Fitting a Nanobody to a Helix-Turn-Helix Protein

How does one protein hold a surface that is greasy in the middle, polar along one edge and dotted with charges of both signs? Greasy side chains want greasy partners, exposed backbone wants hydrogen bonds, and each charge wants its opposite. A binder has to meet all three demands at once. The target here is a helix-turn-helix protein from Paraburkholderia megapolitana, and the binder is a nanobody. Every structure and every change in binding described below is calculated, not measured.

Target sequence: MSYQELISKALKGRSVNSVAKILGIPQPSLDRYVKGTQIPNYDVAFRMAEEAGVPPGEAFKMLADEAKRRKEEGQKPSFSRCSK
Starting nanobody sequence: QVQLVESGGGLVQAGGSLRLSCAVSGRHFDVGIMGWFRQAPGKEREFVAGIDARARRTYVADSAKGRFTISRDNAKNSVYLQMDSLKPEDTALYYCAALVLVRNPPSGEYDLEAYWGQGTQVTVSS

Here is the predicted structure of the unmutated complex.
């Protein structure tokens, strides 16, 4: 499963505003996760996985693979800390 | 900087039990989630069990549900996988994994890093 697939499954075609409320995070943070300019930390990613019905092991592996990919492409990983 | 050391693997007969341990060493603060994965020859690595220390939640894959139990000892910064009613199908190399927030002192931000152990072999004979 890709990071983009996790995001799509968590949104389920709903607005970013409504999903941000469900996840208990600020809307600007979710906007960045949707755009891919920032990857959520483990706390938020696992709440997104729950919302998407994605097994936690897939979420774990996806975060590890995405962090590795960005590091290998010379891009410094930018991961948010859970604000709450 | 963060190291994961697995132990407790070995050879056991079907129906037997094993307890795997994973110790986190190195300097750091909260390990947010830890888990166990396994990989049998010719197969993809699959999730077995995980534990979220902050939410006190545990997750167990369907293939191991009711047979495997994951637990954590915060004082030793260790995670355990109790494996009961073992089957030959459980034969695999078992890896410990952790997602860790690492503080970046110059910026004050956190980097998310994933760490994997080298694995401990579990072999279940029929």

Residues are numbered sequentially along each chain, not by an antibody scheme. On the target, Y42, F46, F60 and L63 form the greasy part, the loop from Q38 to N41 is the polar edge, and R32, D43, D65, K68 and K71 supply charge. The starting nanobody has no reliable predicted placement on this surface. It is the first reference, and each design is compared with the best one so far.

1. Problem: R54 lies in CDR2 of the binder, and A97 and L101 lie in CDR3. With no trustworthy placement, their target contacts are unknown. Does R54I+A97Y+L101I leave predicted binding unchanged?
Solution: No, predicted binding goes down. The starting design stays as the reference. The new side chains trade a charge for grease and add an aromatic ring, but the model still finds no dependable placement, so the contacts cannot explain the drop.

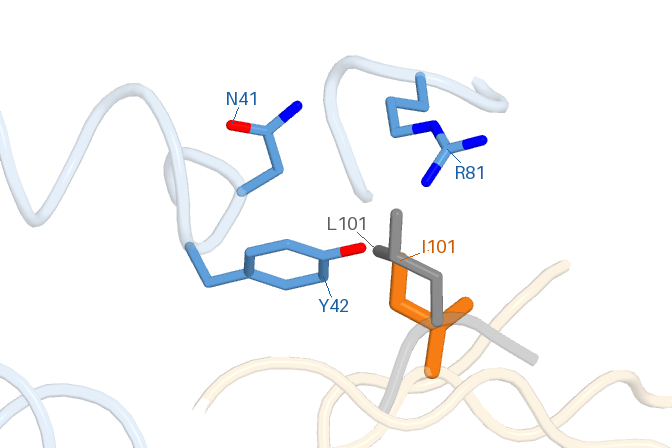
Close-up of L101I, with the old side chain gray, the new one orange and target residues N41, Y42 and R81 blue. The close-ups each come from a single predicted structure, whose polar contacts are dashed; the text follows the consensus of the predictions, so the two can differ.

2. Problem: I33 in CDR1 and L101 and L112 in CDR3 are all greasy, and their contacts are still undefined. Would you expect I33V+L101I+L112V to help this binder engage the target?
Solution: No, predicted engagement seems about the same, and the reference stands. Each substitution swaps one aliphatic side chain for a similar one, which may be why little changes. Without a reliable placement, that remains a guess.

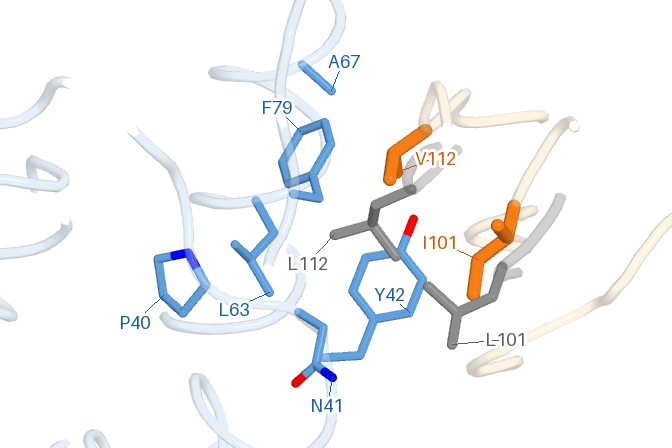
Close-up of L112V and L101I with target residues P40, N41, Y42, L63, A67 and F79.

3. Problem: Y59 sits in CDR2, and no contact can be assigned to it yet. Is this binder improved by Y59W?
Solution: It appears so; the model predicts better binding, and W59 is carried forward. The binder now has a defined placement, with W59 lying against the target's F46 and P56. Tryptophan's larger aromatic surface probably suits these two greasy neighbors.

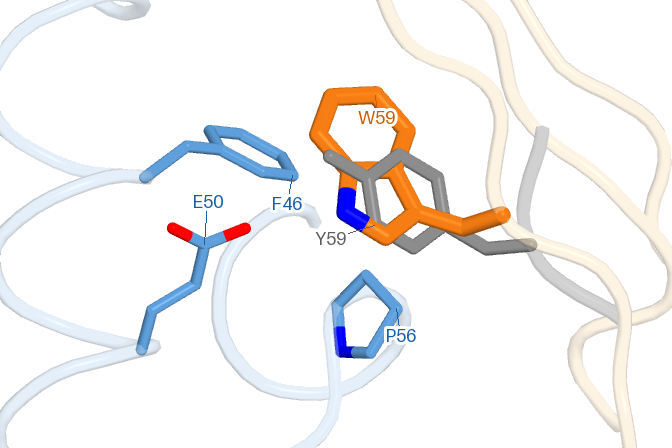
Close-up of Y59W with target residues F46, E50 and P56.

4. Problem: In the new reference, R54 rests against the target's K84, W59 against F46 and P56, and CDR3's L99 against Y42, F46, F60 and L63. Should I expect R54H+W59L+L99P to leave binding to the target intact, or change it?
Solution: Change it, much for the worse, according to the prediction. The reference is kept. The defined placement disappears, so H54, L59 and P99 have no contacts to report. Disturbing two greasy contacts at once is a plausible cause, but the three substitutions cannot be separated.

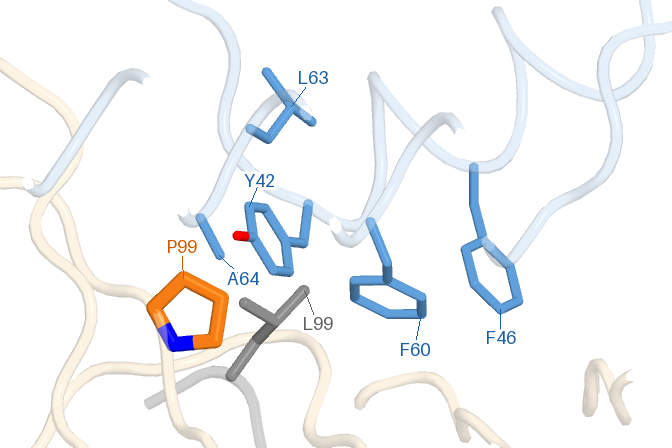
Close-up of L99P with target residues Y42, F46, F60, L63 and A64.

5. Problem: W59 still covers F46 and P56. In CDR3, A98 only grazes F60, while L112 sits on L63, A67 and F79. Does W59Y+A98L+L112V make this binder a weaker binder of the target?
Solution: Yes, much weaker by prediction, and the reference is unchanged. Again no dependable placement survives. Tyrosine and valine each offer less greasy surface than the residues they replace, which may contribute, though the added bulk of L98 could matter too.

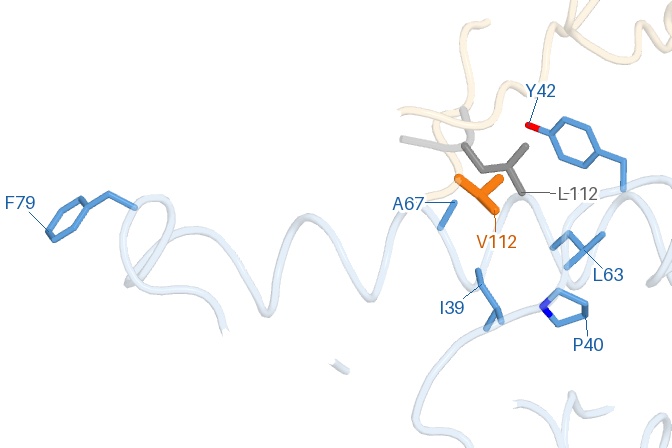
Close-up of L112V with target residues I39, P40, Y42, L63, A67 and F79.

6. Problem: The same reference has R54 beside K84, W59 on F46 and P56, and L112 on L63, A67 and F79. Does the R54Q+W59V+L112D variant retain less affinity for the target than the reference?
Solution: Yes, it is predicted to retain far less, so none of the three is kept. The placement is lost once more. A negative charge at 112 would probably sit badly among greasy target residues, but the loss of W59 confounds that reading.

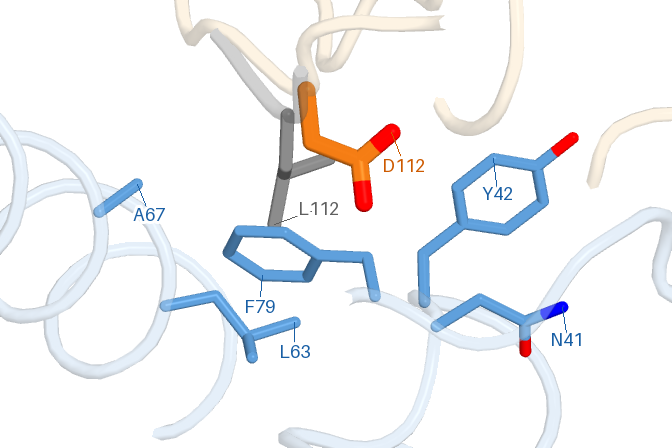
Close-up of L112D, laid onto the earlier design's placement, with target residues N41, Y42, L63, A67 and F79.

7. Problem: R54 touches K84, near the target's C-terminal end. Does R54N, made alone, leave predicted binding unchanged?
Solution: No, predicted binding goes up, and N54 joins the reference. N54 makes no lasting contact with the target. Arginine and lysine are both positive, so the gain may come from removing a repulsion. The histidine and glutamine tried here earlier came with changes at W59, so they do not test this idea.

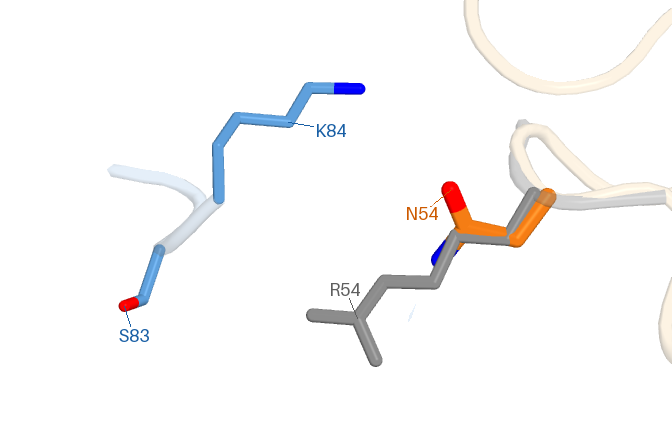
Close-up of R54N with target residues S83 and K84.

8. Problem: I33 lies on Y42, F46 and F60, L101 on N41 and Y42, and L112 on Y42, L63 and F79. Would you expect I33P+L101N+L112V to help this binder engage the target?
Solution: Yes, it should help, by prediction, and all three substitutions are carried forward. The binder shifts on the surface. P33 keeps all three of its predecessor's neighbors, and V112 now meets N41, Y42 and L63. N101 stays on N41 and Y42 while adding hydrogen bonds to the backbone of Y42 and to D43. The binder's D111 also gains a hydrogen bond to Q38, and its W116 settles on A64. In exchange, the binder's F37 leaves G57, its F47 leaves P56, and its R57 loses a salt bridge with E50. The new polar bonds probably help, though the gain belongs to the set.

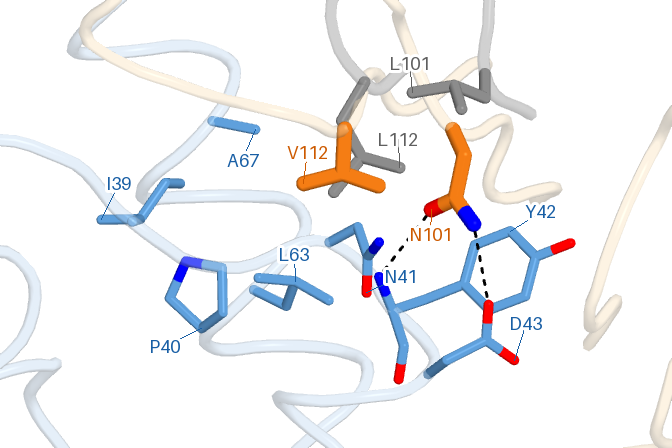
Close-up of L112V and L101N with target residues I39, P40, N41, Y42, D43, L63 and A67.

9. Problem: S107 in CDR3 has only a glancing contact with the target's G74. Is this binder improved by S107T?
Solution: It appears not; predicted binding worsens, and S107 is retained. T107 holds no lasting contact with the target. The extra methyl group may be unwelcome, but so slight a lost contact does not really explain the result.

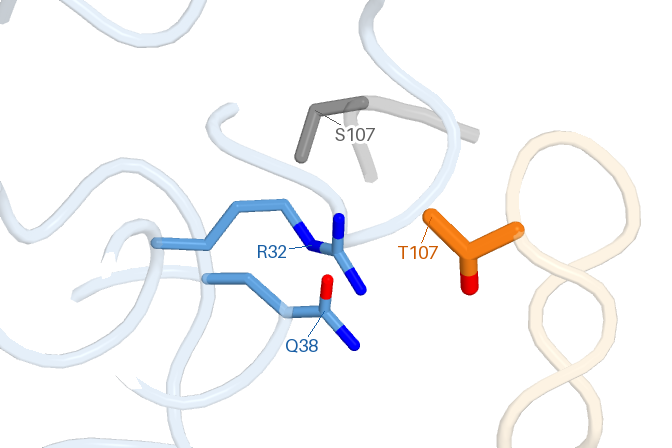
Close-up of S107T, the old binder laid onto the new placement, with target residues R32 and Q38.

10. Problem: G32 in CDR1 lightly brushes Y42. Should I expect G32N to leave binding to the target intact, or change it?
Solution: Change it, for the worse, the model predicts, so G32 stays. N32 brushes Y42 just as lightly as glycine did. The contacts therefore give no reason for the loss.

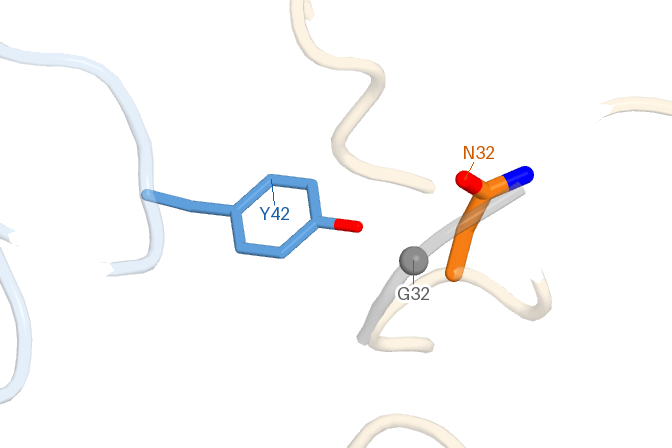
Close-up of G32N with target residue Y42.

11. Problem: A98 has no lasting target contact. L99 is surrounded by Y42, F46, F60 and A64, and E109 pairs with I39, backbone to backbone. Does A98S+L99T+E109S make this binder a weaker binder of the target?
Solution: Yes, far weaker by prediction, and the reference remains as it was. The defined placement is gone. Putting a smaller, polar threonine where leucine met greasy residues is a likely contributor, but the other two substitutions cannot be ruled out.

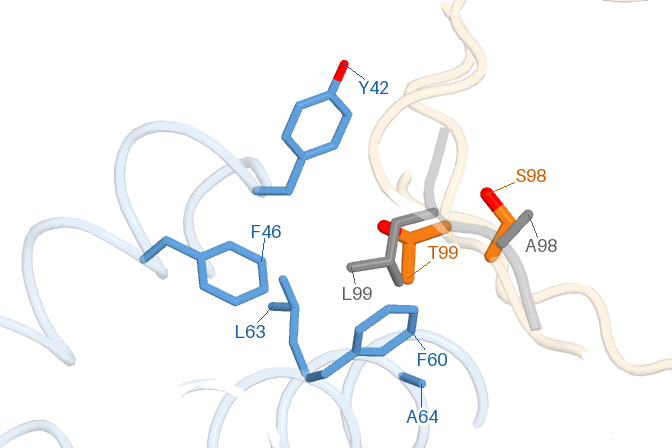
Close-up of L99T and A98S, laid onto the earlier design's placement, with target residues Y42, F46, F60, L63 and A64.

12. Problem: M34 in CDR1 just reaches F60. D111 hydrogen-bonds to Q38 and also touches N41, while A114 sits on A64. Does the M34E+D111E+A114S variant retain less affinity for the target than the reference?
Solution: No, it is predicted to hold more, and all three substitutions are carried forward. E34 still just reaches F60. E111 gives up the Q38 hydrogen bond and lies on I39. S114 stays on A64 and hydrogen-bonds to the backbone of A64 and K68. Elsewhere, V112 gains backbone pairing with P40, while the binder's A97 leaves F60. Serine's hydroxyl, which alanine lacks, may help, but the three effects are not isolated.

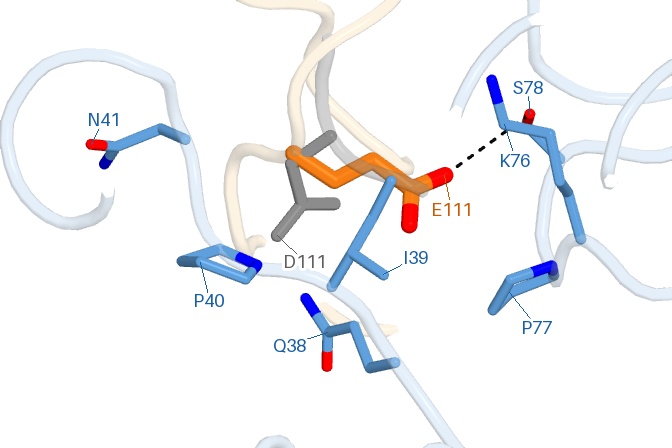
Close-up of D111E with target residues Q38, I39, P40, N41, K76, P77 and S78.

13. Problem: W59 now touches only P56, and P106 has no lasting contact. V112 lies on I39, N41 and Y42 and pairs with P40 through the backbone. Does W59Y+P106R+V112T leave predicted binding unchanged?
Solution: No, predicted binding goes up, and the trio enters the reference. Y59 still covers P56, and R106 still meets nothing steadily. T112 keeps the backbone pairing, touches L63, and adds side-chain hydrogen bonds to the backbone of P40 and Y42. Threonine's hydroxyl makes those bonds possible where valine could not, a plausible but unisolated source of the gain.

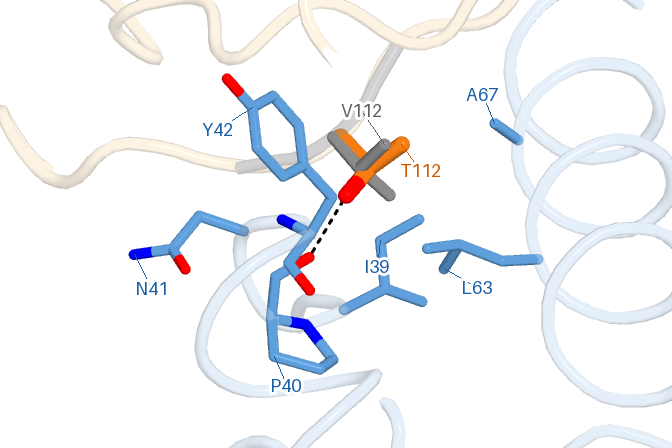
Close-up of V112T with target residues I39, P40, N41, Y42, L63 and A67.

14. Problem: V100 barely meets Y42, and E109 forms a salt bridge with the target's R32. T112 bonds to the backbone of P40 and Y42 and rests on L63. Would you expect V100W+E109I+T112I to help this binder engage the target?
Solution: No, it should hinder engagement badly, by prediction, and the reference is kept. W100 still barely meets Y42, and I109 only skims R32 and Q38. I112 gains greasy contact with P40, N41, Y42 and L63 but loses every hydrogen bond. The binder's L99 also leaves Y42, and its S107 loses a hydrogen bond to Q38. Losing the charge pair and the polar bonds probably outweighs the added grease, though no single substitution can be blamed.

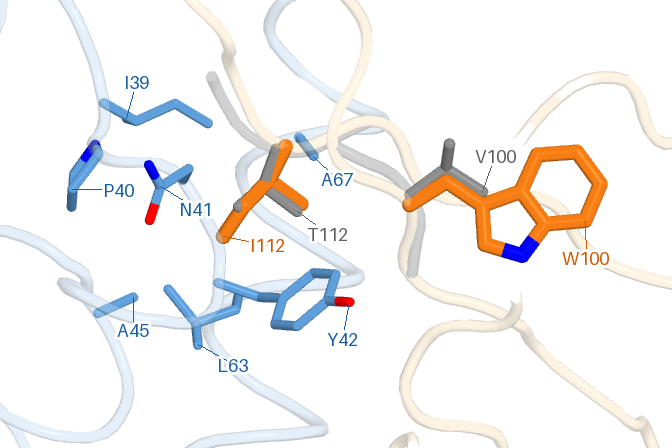
Close-up of T112I and V100W with target residues I39, P40, N41, Y42, A45, L63 and A67.

15. Problem: L99 touches Y42, F46, F60 and A64. Is this binder improved by L99W?
Solution: It appears not; predicted binding falls sharply, and leucine stays. W99 keeps only F60. The binder's R45 loses its salt bridge with D65 and moves away from the like-charged K68, and T112 leaves L63. This substitution was made alone, so the loss is its own; tryptophan is probably too large for the space leucine fills.

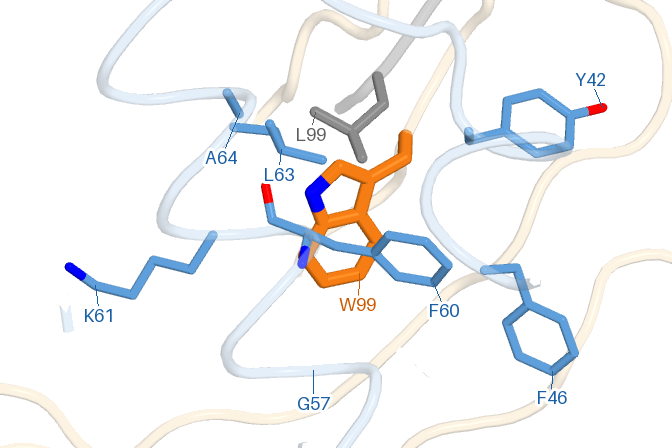
Close-up of L99W with target residues Y42, F46, G57, F60, K61, L63 and A64.

16. Problem: E34 grazes F60, and Y110 lightly touches the loop from Q38 to N41. S114 sits on A64 and hydrogen-bonds to its backbone. Should I expect E34V+Y110P+S114A to leave binding to the target intact, or change it?
Solution: Leave it about intact, the model predicts, so the reference is not replaced. V34 still grazes F60, and A114 keeps its place on A64 without the hydrogen bond. P110 lies on N41, and the backbones of P110 and E109 each hydrogen-bond to Q38. The binder's P33 leaves F46. Gains and losses may simply offset each other.

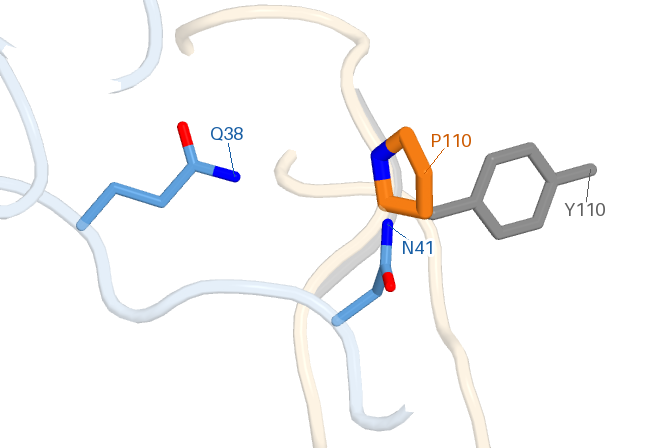
Close-up of Y110P with target residues Q38 and N41.

17. Problem: P33 lies on Y42, F46 and F60. Does P33A make this binder a weaker binder of the target?
Solution: Yes, weaker by prediction, and P33 is retained. A33 reaches only F60, although the binder's F47 gains contact with that same residue. Alanine's smaller side chain probably covers too little of the greasy surface.

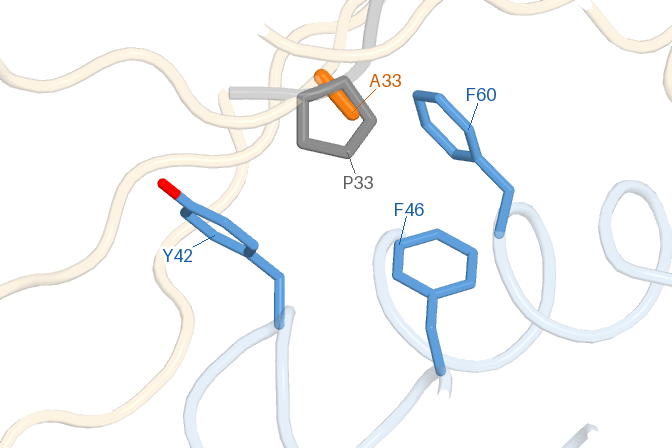
Close-up of P33A with target residues Y42, F46 and F60.

The best design overall is the one that gained W59Y+P106R+V112T. It is predicted to bind far better than the starting nanobody, with a confidently modelled interface. Relative to the start it carries I33P, M34E, R54N, L101N, P106R, D111E, L112T and A114S, with position 59 back to its original tyrosine.

Final nanobody sequence: QVQLVESGGGLVQAGGSLRLSCAVSGRHFDVGPEGWFRQAPGKEREFVAGIDANARRTYVADSAKGRFTISRDNAKNSVYLQMDSLKPEDTALYYCAALVNVRNPRSGEYETESYWGQGTQVTVSS

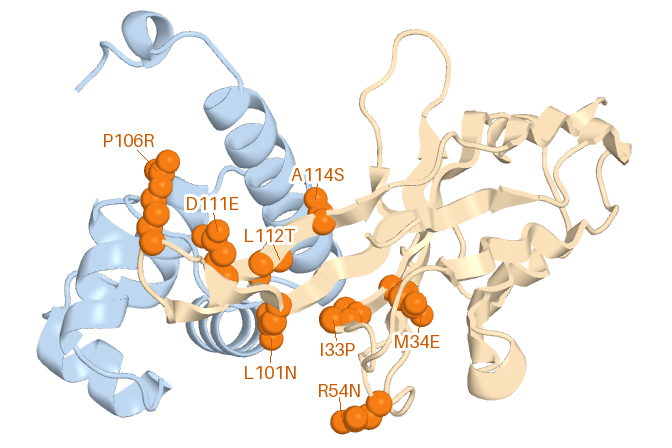
The whole final complex, with the target pale blue, the binder pale orange and the side chains that differ from the start shown as orange spheres.

What, then, does this target want from a binder? At its greasy center, the predictions favor leucine at binder position 99, against Y42, F46, F60 and A64. Tryptophan alone is predicted to do great harm there, and proline and threonine appear only in groups that fail. Proline at 33 is favored over alanine. An aromatic residue at 59 suits P56: tryptophan accompanies the first defined placement, yet tyrosine serves in the final design, so the preference depends on the rest of the interface.

Along the loop, the predictions favor side chains that can hydrogen-bond: asparagine at 101, toward D43 and the backbone of Y42, and threonine at 112, toward the backbone of P40 and Y42. Both arrived in groups, so their individual shares are uncertain. Serine at 114 bonds to the backbone of A64, but a group that removed it fared about the same, so it looks optional.

Charges should meet their opposites. In the final model the binder's E109 faces R32, R45 faces D65 and E113 faces K71, and both groups that replaced E109 are predicted to do much worse. Near K84, asparagine is favored over arginine at 54. The predictions advise against oversized or polar replacements at 99, a shrunken residue at 33, and changes at G32 or S107, where even small additions are predicted to cost binding for reasons the contacts do not show.